Interviewer: The target is a DUF3081 domain-containing protein from Thalassotalea, possibly just one domain of it: MKLNKHLLVFNHIISHGEHKDGKYWLENLSAWHDLDGYTCFLGYKDLVMTIYFHNRFNFDYQDKQTLEKFHRIIERYELDAHE

The starting binder is a nanobody, numbered sequentially along its chain: QVQLQESGGGLVQAGGSLRLSCAASGRTLSNFSIGWFRQAPGTEREFVAAIHGSDDYTYYADSVKGRFTISIDKAKNTVYLQMNSLKPEDTAVYYCAAKTTSPNVPAETYWGQGTQVTVSS

Co-folded model of the target and the binder:
């Protein structure tokens, strides 16, 4: 799985989302950083995706349907032209 | 809410070893990123190492790679920092920190009170 779109969506949420409770929120997605300031988290409902260095990642979720919806949301995510 | 208690600091000669402990209470560490920061007088607090309670993934600052090892004992709700080959420049107050990895709760960082590590020449 390629992570290019995930990182673009992450940066979009950080730039345009509402900062609340230590996270940035936009359109049912959340984004925040880990302790090191580099590791990235993306949240969708009860799913969290962790993006580490060197294209390593992890998904933590309960329902596969939530993961499938998350994948579609990222795939179809429309980014602003000036990003 | 999470409370963090550090222990294991002290005075050690260069080349020596110490093991720091961070005992957590209030919540289990399985949904946290837990790590260590350090701060010497007149400097900014710097990242040292972290471990994720969910998948046990570890990562380190370049200055400590190969010398320090972070680990977790989930049954004791405790994180350890094994510090080997200590150098005088490792002298600092070491702080335990925890940050939730859960999507549904605030992403606050919880801090311990710190433990002093002094490495003599």
């Amino acid at each position: 799985m390629k992570l290019n779109k995930h990182l673009l969506v992450f940066n979009h949420i950080i730039s345009h989302g509402e900062h609340k409770d230590g996270k940035y929120w936009l359109e049912n997605l959340s984004a925040w950083h880990d302790l090191d300031g580099y590791t990235c988290f993306l949240g969708y409902k009860d799913l969290v995706m962790t993006i580490y260095f060197h294209n390593r990642f992890n998904f933590d979720y309960q329902d596969k349907q939530t993961l499938e919806k998350f994948h579609r949301i990222i795939e179809r995510y429309e980014l602003d032209a000036h990003e | 809410q999470v409370q963090l208690q550090e222990s294991g600091g002290g005075l050690v000669q260069a080349g020596g070893s110490l093991r720091l402990s961070c005992a957590a209470s209030g919540r289990t560490l399985s949904n946290f990123s837990i790590g260590w920061f350090r701060q010497a007088p007149g400097t900014e607090r710097e990242f040292v190492a972290a471990i994720h309670g969910s998948d046990d993934y570890t990562y380190y600052a370049d200055s400590v790679k190969g010398r320090f090892t972070i680990s977790i004992d989930k049954a004791k709700n405790t994180v350890y920092l094994q510090m080997n080959s200590l150098k005088p420049e490792d002298t600092a107050v070491y702080y335990c920190a925890a940050k939730t990895t859960s999507p549904n709760v605030p992403a606050e960082t919880y801090w311990g009170q710190g433990t002093q590590v002094t490495v003599s020449s």

How does it sit?

Designer: Every structure and binding effect here is computed, and none is measured. The binder's S33, H52 and Y59 hydrogen-bond to the target's loop residue D34, while framework F37 and F47 rest against neighbouring L35 and D36. CDR2 also meets the target's Y52 and R56. CDR3 reaches across target F41 and V48 and forms backbone hydrogen bonds with K23 and D21.

Interviewer: The first step is G35→D/Y59→Q, in CDR1 and CDR2. What happens?

Designer: Predicted affinity decreases sharply, and the model cannot place the binder reliably. G35 only grazes target L35, while Y59 bonds to D34 and leans on D36. Adding an acid near that acidic loop could hurt, as could losing the tyrosine ring, but the effects can't be separated.

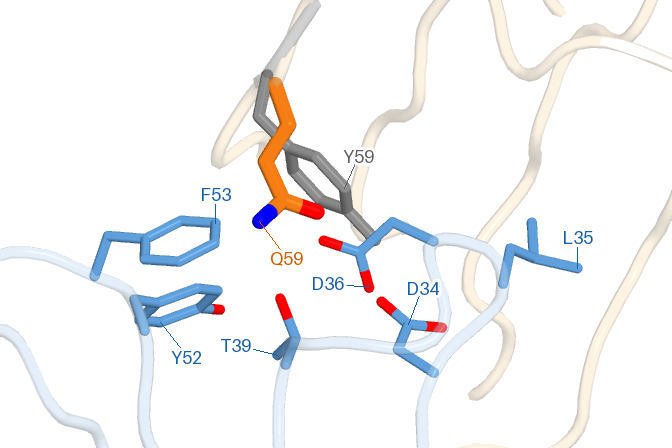
Y59→Q overlaid on the earlier pose near target D34, L35 and D36, with the old side chain gray, the new one orange and target residues blue. Only one of the repeated predictions is pictured each time, with dashes for its possible hydrogen bonds; the text goes by what most predictions agree on, which may be fewer bonds.

Interviewer: What about K99→I, in CDR3?

Designer: It ranks about the same, so the starting design stays. Lysine bonds to the backbone of target H33 and lies against D34 and L35. Isoleucine keeps only the L35 contact, while the backbone of binder T100 gains a bond to target W32. The positive charge seems dispensable here.

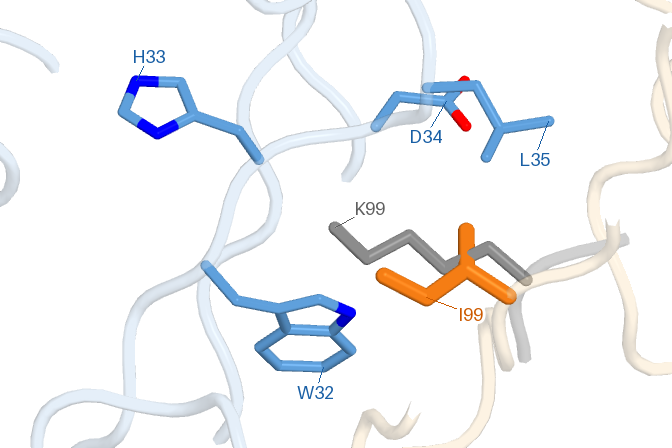
K99→I beside target W32, H33, D34 and L35.

Interviewer: And S33→N/Y59→R, in CDR1 and CDR2?

Designer: The pair is predicted to impair binding. N33 keeps the bond to target D34, whereas R59 gives up its D34 bond and forms a salt bridge with D36. Binder H52 also loses its F41 contact and Y52 bond, and Y57 leaves R56. The salt bridge apparently doesn't make up for a looser CDR2.

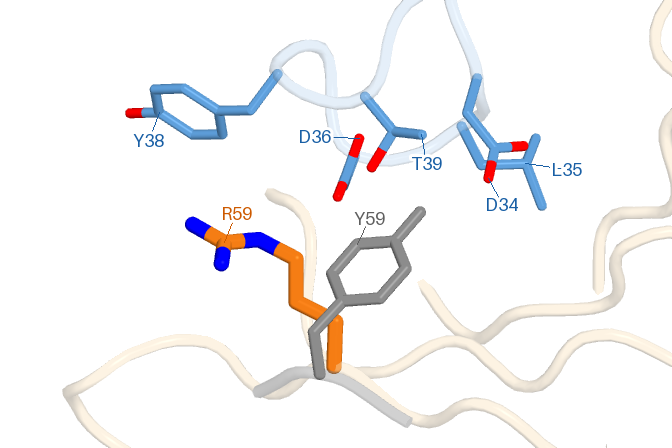
Y59→R with target D34, L35 and D36.

Interviewer: How does D55→N fare, in CDR2?

Designer: The predicted effect is neutral, and the edit isn't kept. Aspartate hydrogen-bonds to target Y52, while the uncharged amide only brushes Y52 and N58. Binder Y57 and T100 gain bonds to target R56 and W32, which may offset the loss.

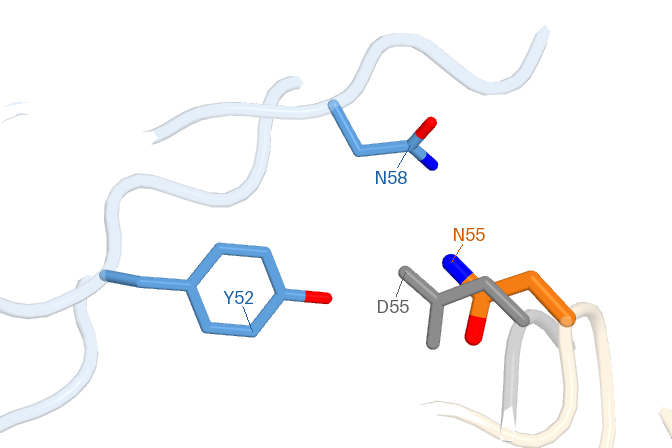
D55→N near target Y52 and N58.

Interviewer: And Y57→F, in the same loop?

Designer: Predicted affinity is essentially unchanged, so tyrosine stays. Either ring lies against target Y52 and R56, suggesting that the hydroxyl adds little in this design.

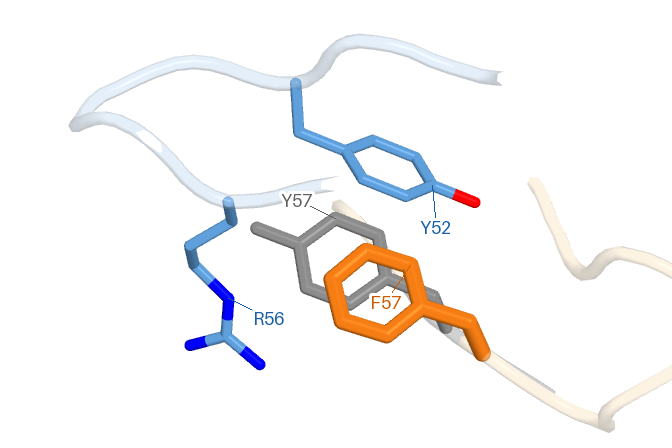
Y57→F against target Y52 and R56.

Interviewer: What does S33→L/S102→F do, in CDR1 and CDR3?

Designer: It ranks far lower, with no dependable binding pose. Leucine cannot supply the serine's hydrogen bond to target D34. S102 bonds to K23 through its backbone, which phenylalanine could still do, though its bulk might not fit. Either edit could be responsible.

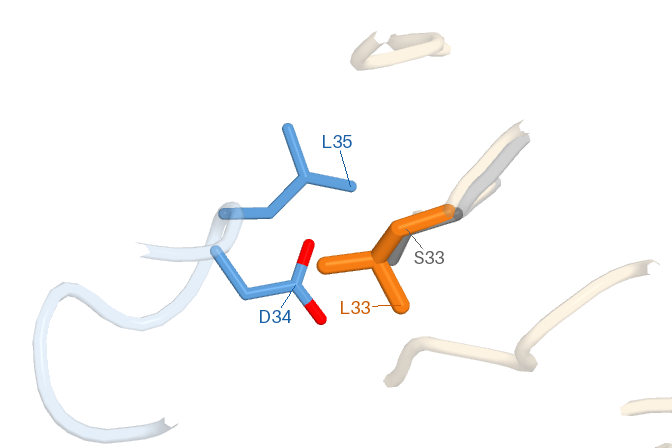
S33→L overlaid on the earlier pose beside target D34 and L35.

Interviewer: Next is P103→N, in CDR3.

Designer: Predicted affinity increases greatly, making this the best design so far. Proline rests against target D46 and V48. Asparagine keeps the backbone bond to K23, but settles against W32 and G43 and hydrogen-bonds to S30 and the backbone of K45. Its amide can both donate and accept hydrogen bonds, so it probably satisfies polar groups that proline's ring cannot. Binder D55 loses its bond to target Y52, evidently an affordable loss.

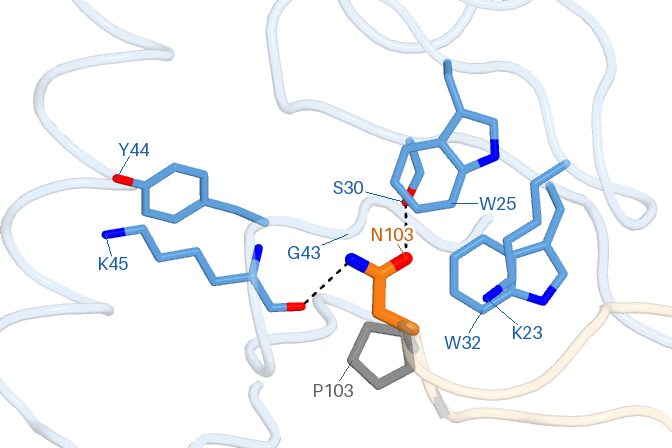
P103→N among target K23, S30, W32, G43 and K45.

Interviewer: From there, what about Y57→I/N103→P, in CDR2 and CDR3?

Designer: That is predicted to bind much worse. Proline returns to the target surface around D46 and V48, giving up the S30 and K45 bonds. Isoleucine touches target Y52 but no longer R56. The previous step implicates the proline, though losing the aromatic ring may add to the cost.

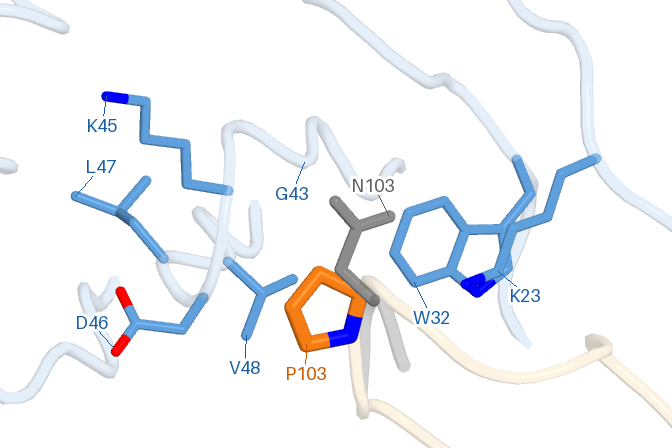
N103→P with target K23, W32, K45, D46 and V48.

Interviewer: And T100→S/N104→L, both in CDR3?

Designer: The predicted effect is positive, and both edits join N103 in the best design so far. T100 has a backbone bond to target W32, which S100 merely skims. N104 hardly reaches K23, K45 or D46, whereas leucine sits against D46. That closer fit may help, but neither edit is tested alone.

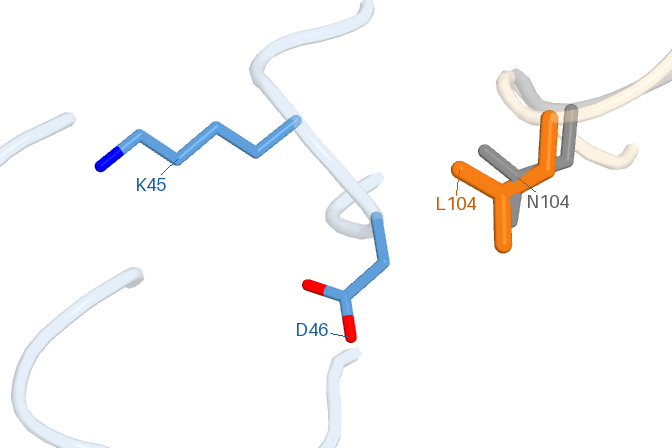
N104→L beside target K45 and D46.

Interviewer: What comes of S33→R/L104→G, in CDR1 and CDR3?

Designer: It is predicted to impair binding severely, and the complex becomes too uncertain to read. Arginine might seem suited to target D34, but it is much longer than the serine that bonds there. Glycine removes the side chain touching D46 and makes CDR3 more flexible. Both are plausible causes.

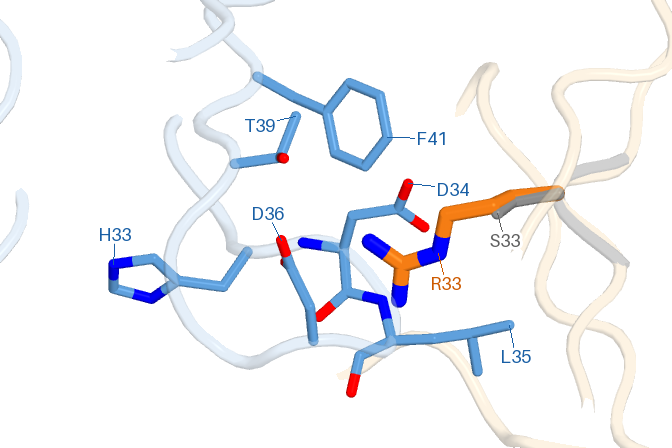
S33→R overlaid on the earlier pose among target H33, D34, L35, D36 and F41.

Interviewer: And S33→P/P106→L, in those same loops?

Designer: This ranks far below the best design so far, with no trustworthy pose. Proline at 33 lacks the hydroxyl that suits target D34 and constrains the backbone. Leucine at 106 replaces a rigid ring resting on target D21. Either change might disturb the shape of its loop.

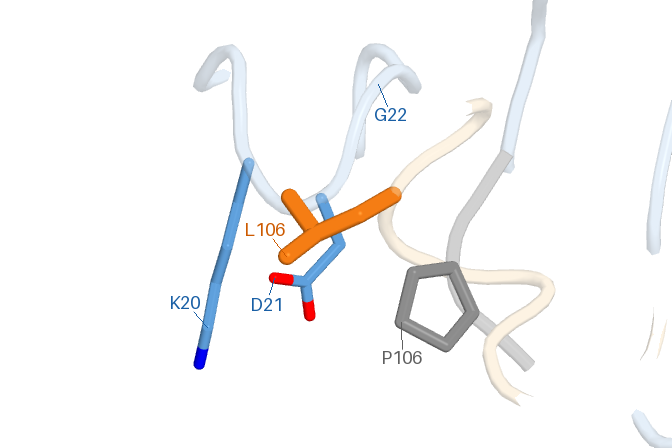
P106→L overlaid on the earlier pose near target K20, D21 and G22.

Interviewer: How about Y57→I/S100→D, in CDR2 and CDR3?

Designer: Predicted affinity drops steeply. In the best design so far, Y57 lies against target Y52 and R56 and also hydrogen-bonds to R56, but isoleucine retains only Y52. Aspartate at 100 finds no stable partner where serine skims W32, and binder H52 loses its bond to D34. Since phenylalanine is tolerated at 57, the ring may matter, although the added charge could also be costly.

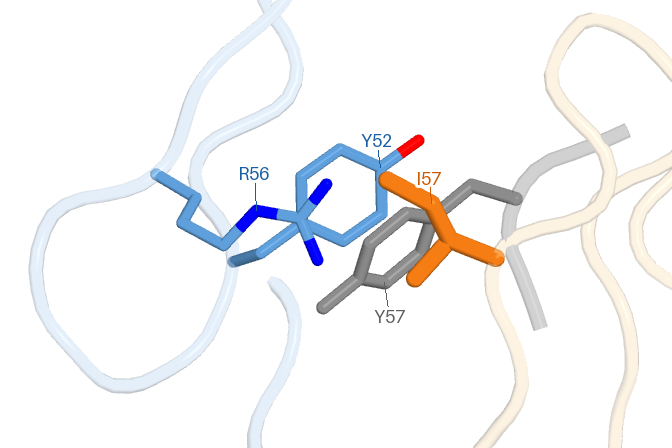
Y57→I with target Y52 and R56.

Interviewer: What happens with T101→S/N103→G, within CDR3?

Designer: The predicted effect is strongly negative. Serine still touches target F41, as threonine does. Glycine keeps only the backbone bond to K23, losing asparagine's bonds to S30 and K45 and its fit against W32 and G43. CDR2 gains some contacts, but H52 loses its D34 bond and F41 contact. The missing amide is the likelier cause, though it isn't isolated.

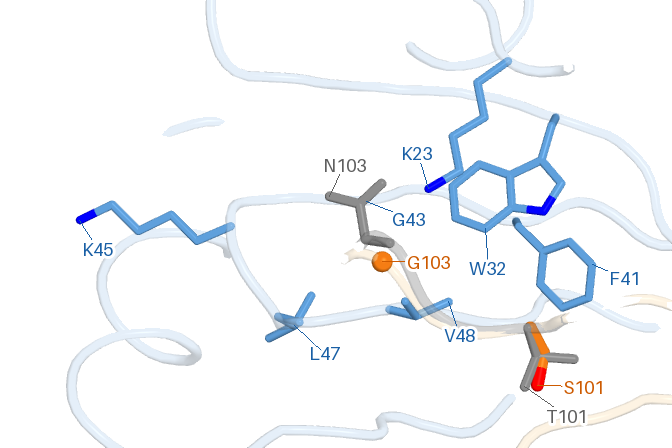
T101→S/N103→G with target K23, W32, F41, G43 and K45.

Interviewer: And H52→V/T109→V, in CDR2 and CDR3?

Designer: The variant is predicted to bind far worse, and no convincing pose emerges. Histidine bonds to target D34 and Y52 while lying against the F41 and Y52 rings. Valine has neither polar atoms in its side chain nor a flat face. T109 only grazes target L35, so I suspect the histidine's loss, without being able to show it.

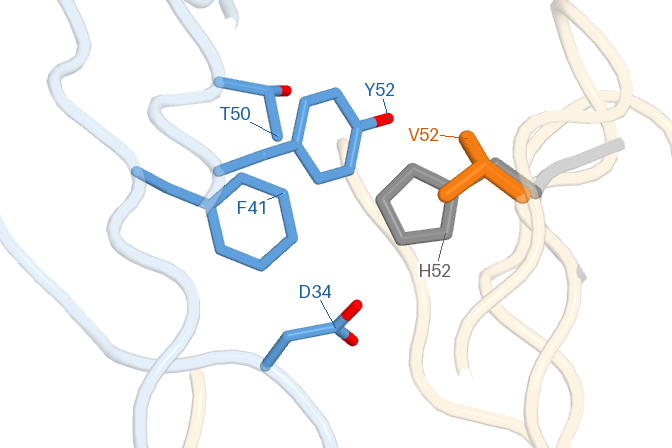
H52→V overlaid on the earlier pose among target D34, F41, T50 and Y52.

Interviewer: What about S33→F/P106→K, in CDR1 and CDR3?

Designer: It ranks much lower, and the binder's placement is unreliable. A large nonpolar ring replaces the hydroxyl bonding to target D34. Lysine could in principle pair with D21, but it displaces the proline resting there. Crowding at 33 or a less rigid CDR3 could each explain the result.

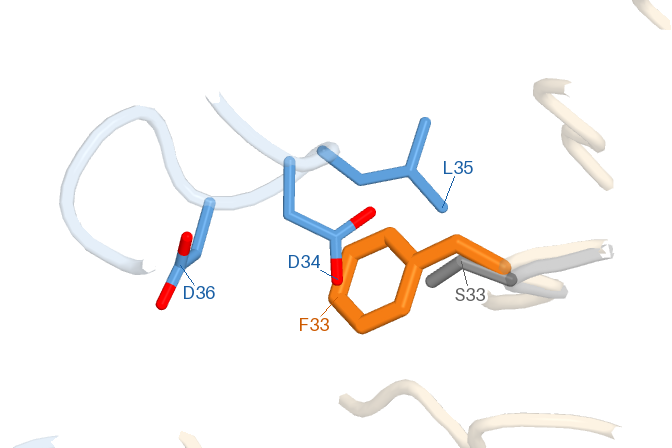
S33→F overlaid on the earlier pose beside target D34, L35 and D36.

Interviewer: And I34→V, in CDR1?

Designer: There is no appreciable change in predicted affinity, so isoleucine stays. Both residues make only glancing contact with target L35, and trimming one methyl group seems to matter little. Binder D55 comes against target N58, with no evident benefit.

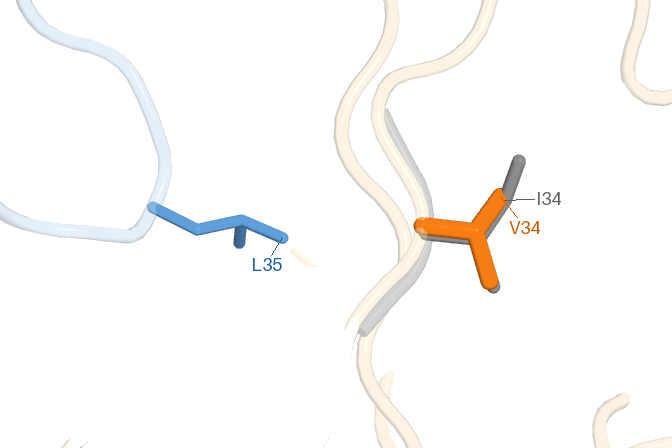
I34→V near target L35.

Interviewer: What does N103→P do by itself, in the current CDR3?

Designer: Predicted affinity decreases. Proline keeps the backbone bond to target K23 and rests on D46, L47 and V48, but loses asparagine's side-chain bonds to K23, S30 and K45, along with the W32 and G43 contacts. Binder D55 regains its Y52 bond, which doesn't compensate. This single edit supports the value of asparagine, so it stays.

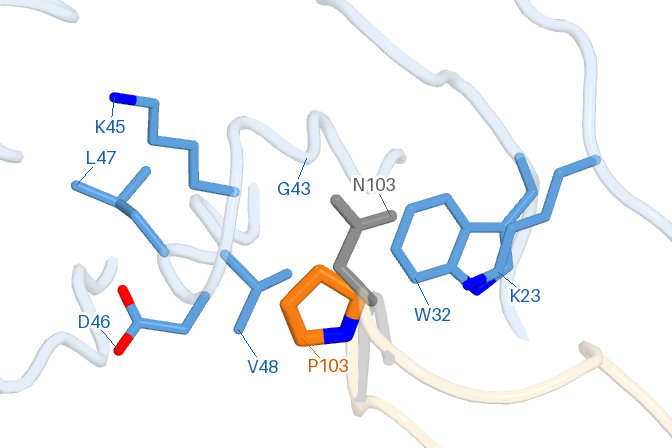
N103→P among target K23, W32, G43, K45, D46, L47 and V48.

Interviewer: Which design comes out best overall?

Designer: The one carrying T100→S/P103→N/N104→L, which ranks far above the start and has a confidently predicted interface: QVQLQESGGGLVQAGGSLRLSCAASGRTLSNFSIGWFRQAPGTEREFVAAIHGSDDYTYYADSVKGRFTISIDKAKNTVYLQMNSLKPEDTAVYYCAAKSTSNLVPAETYWGQGTQVTVSS

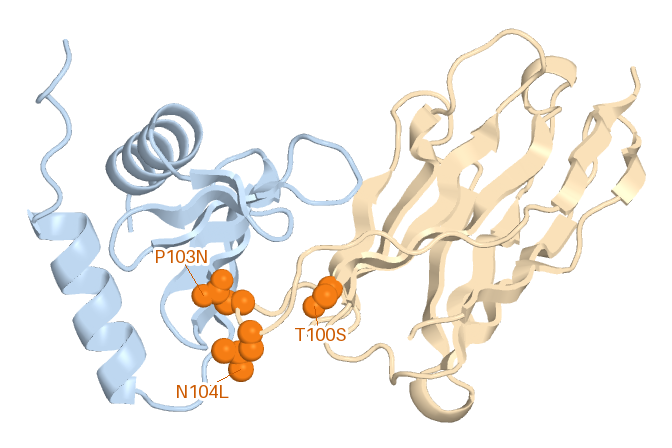
The whole final complex, with the target pale blue, the binder pale orange and side chains that differ from the start shown as orange spheres.

Interviewer: So what does this target want from a binder?

Designer: Most clearly, the predictions favor asparagine at binder position 103, where its amide can bond to target K23, S30 and the K45 backbone while fitting against W32 and G43. They also favor S100 and L104 as a pair, with the leucine against D46. Around these, CDR3 holds K23 and D21 through its backbone.

At the target's D34–D36 loop, the favored design keeps a small hydrogen-bonding S33, the polar rings of H52 and Y59, and framework F37 and F47. An aromatic residue at 57 appears to suit target Y52 and R56. Binder positions 34, 55 and 99 each tolerate the one substitution tried.

The predictions argue against proline at 103. More tentatively, because the evidence comes from paired edits, they discourage glycine there, bulky residues or proline at 33, acids at 35 or 100, and giving up the rings at 52, 57, 59 and 106.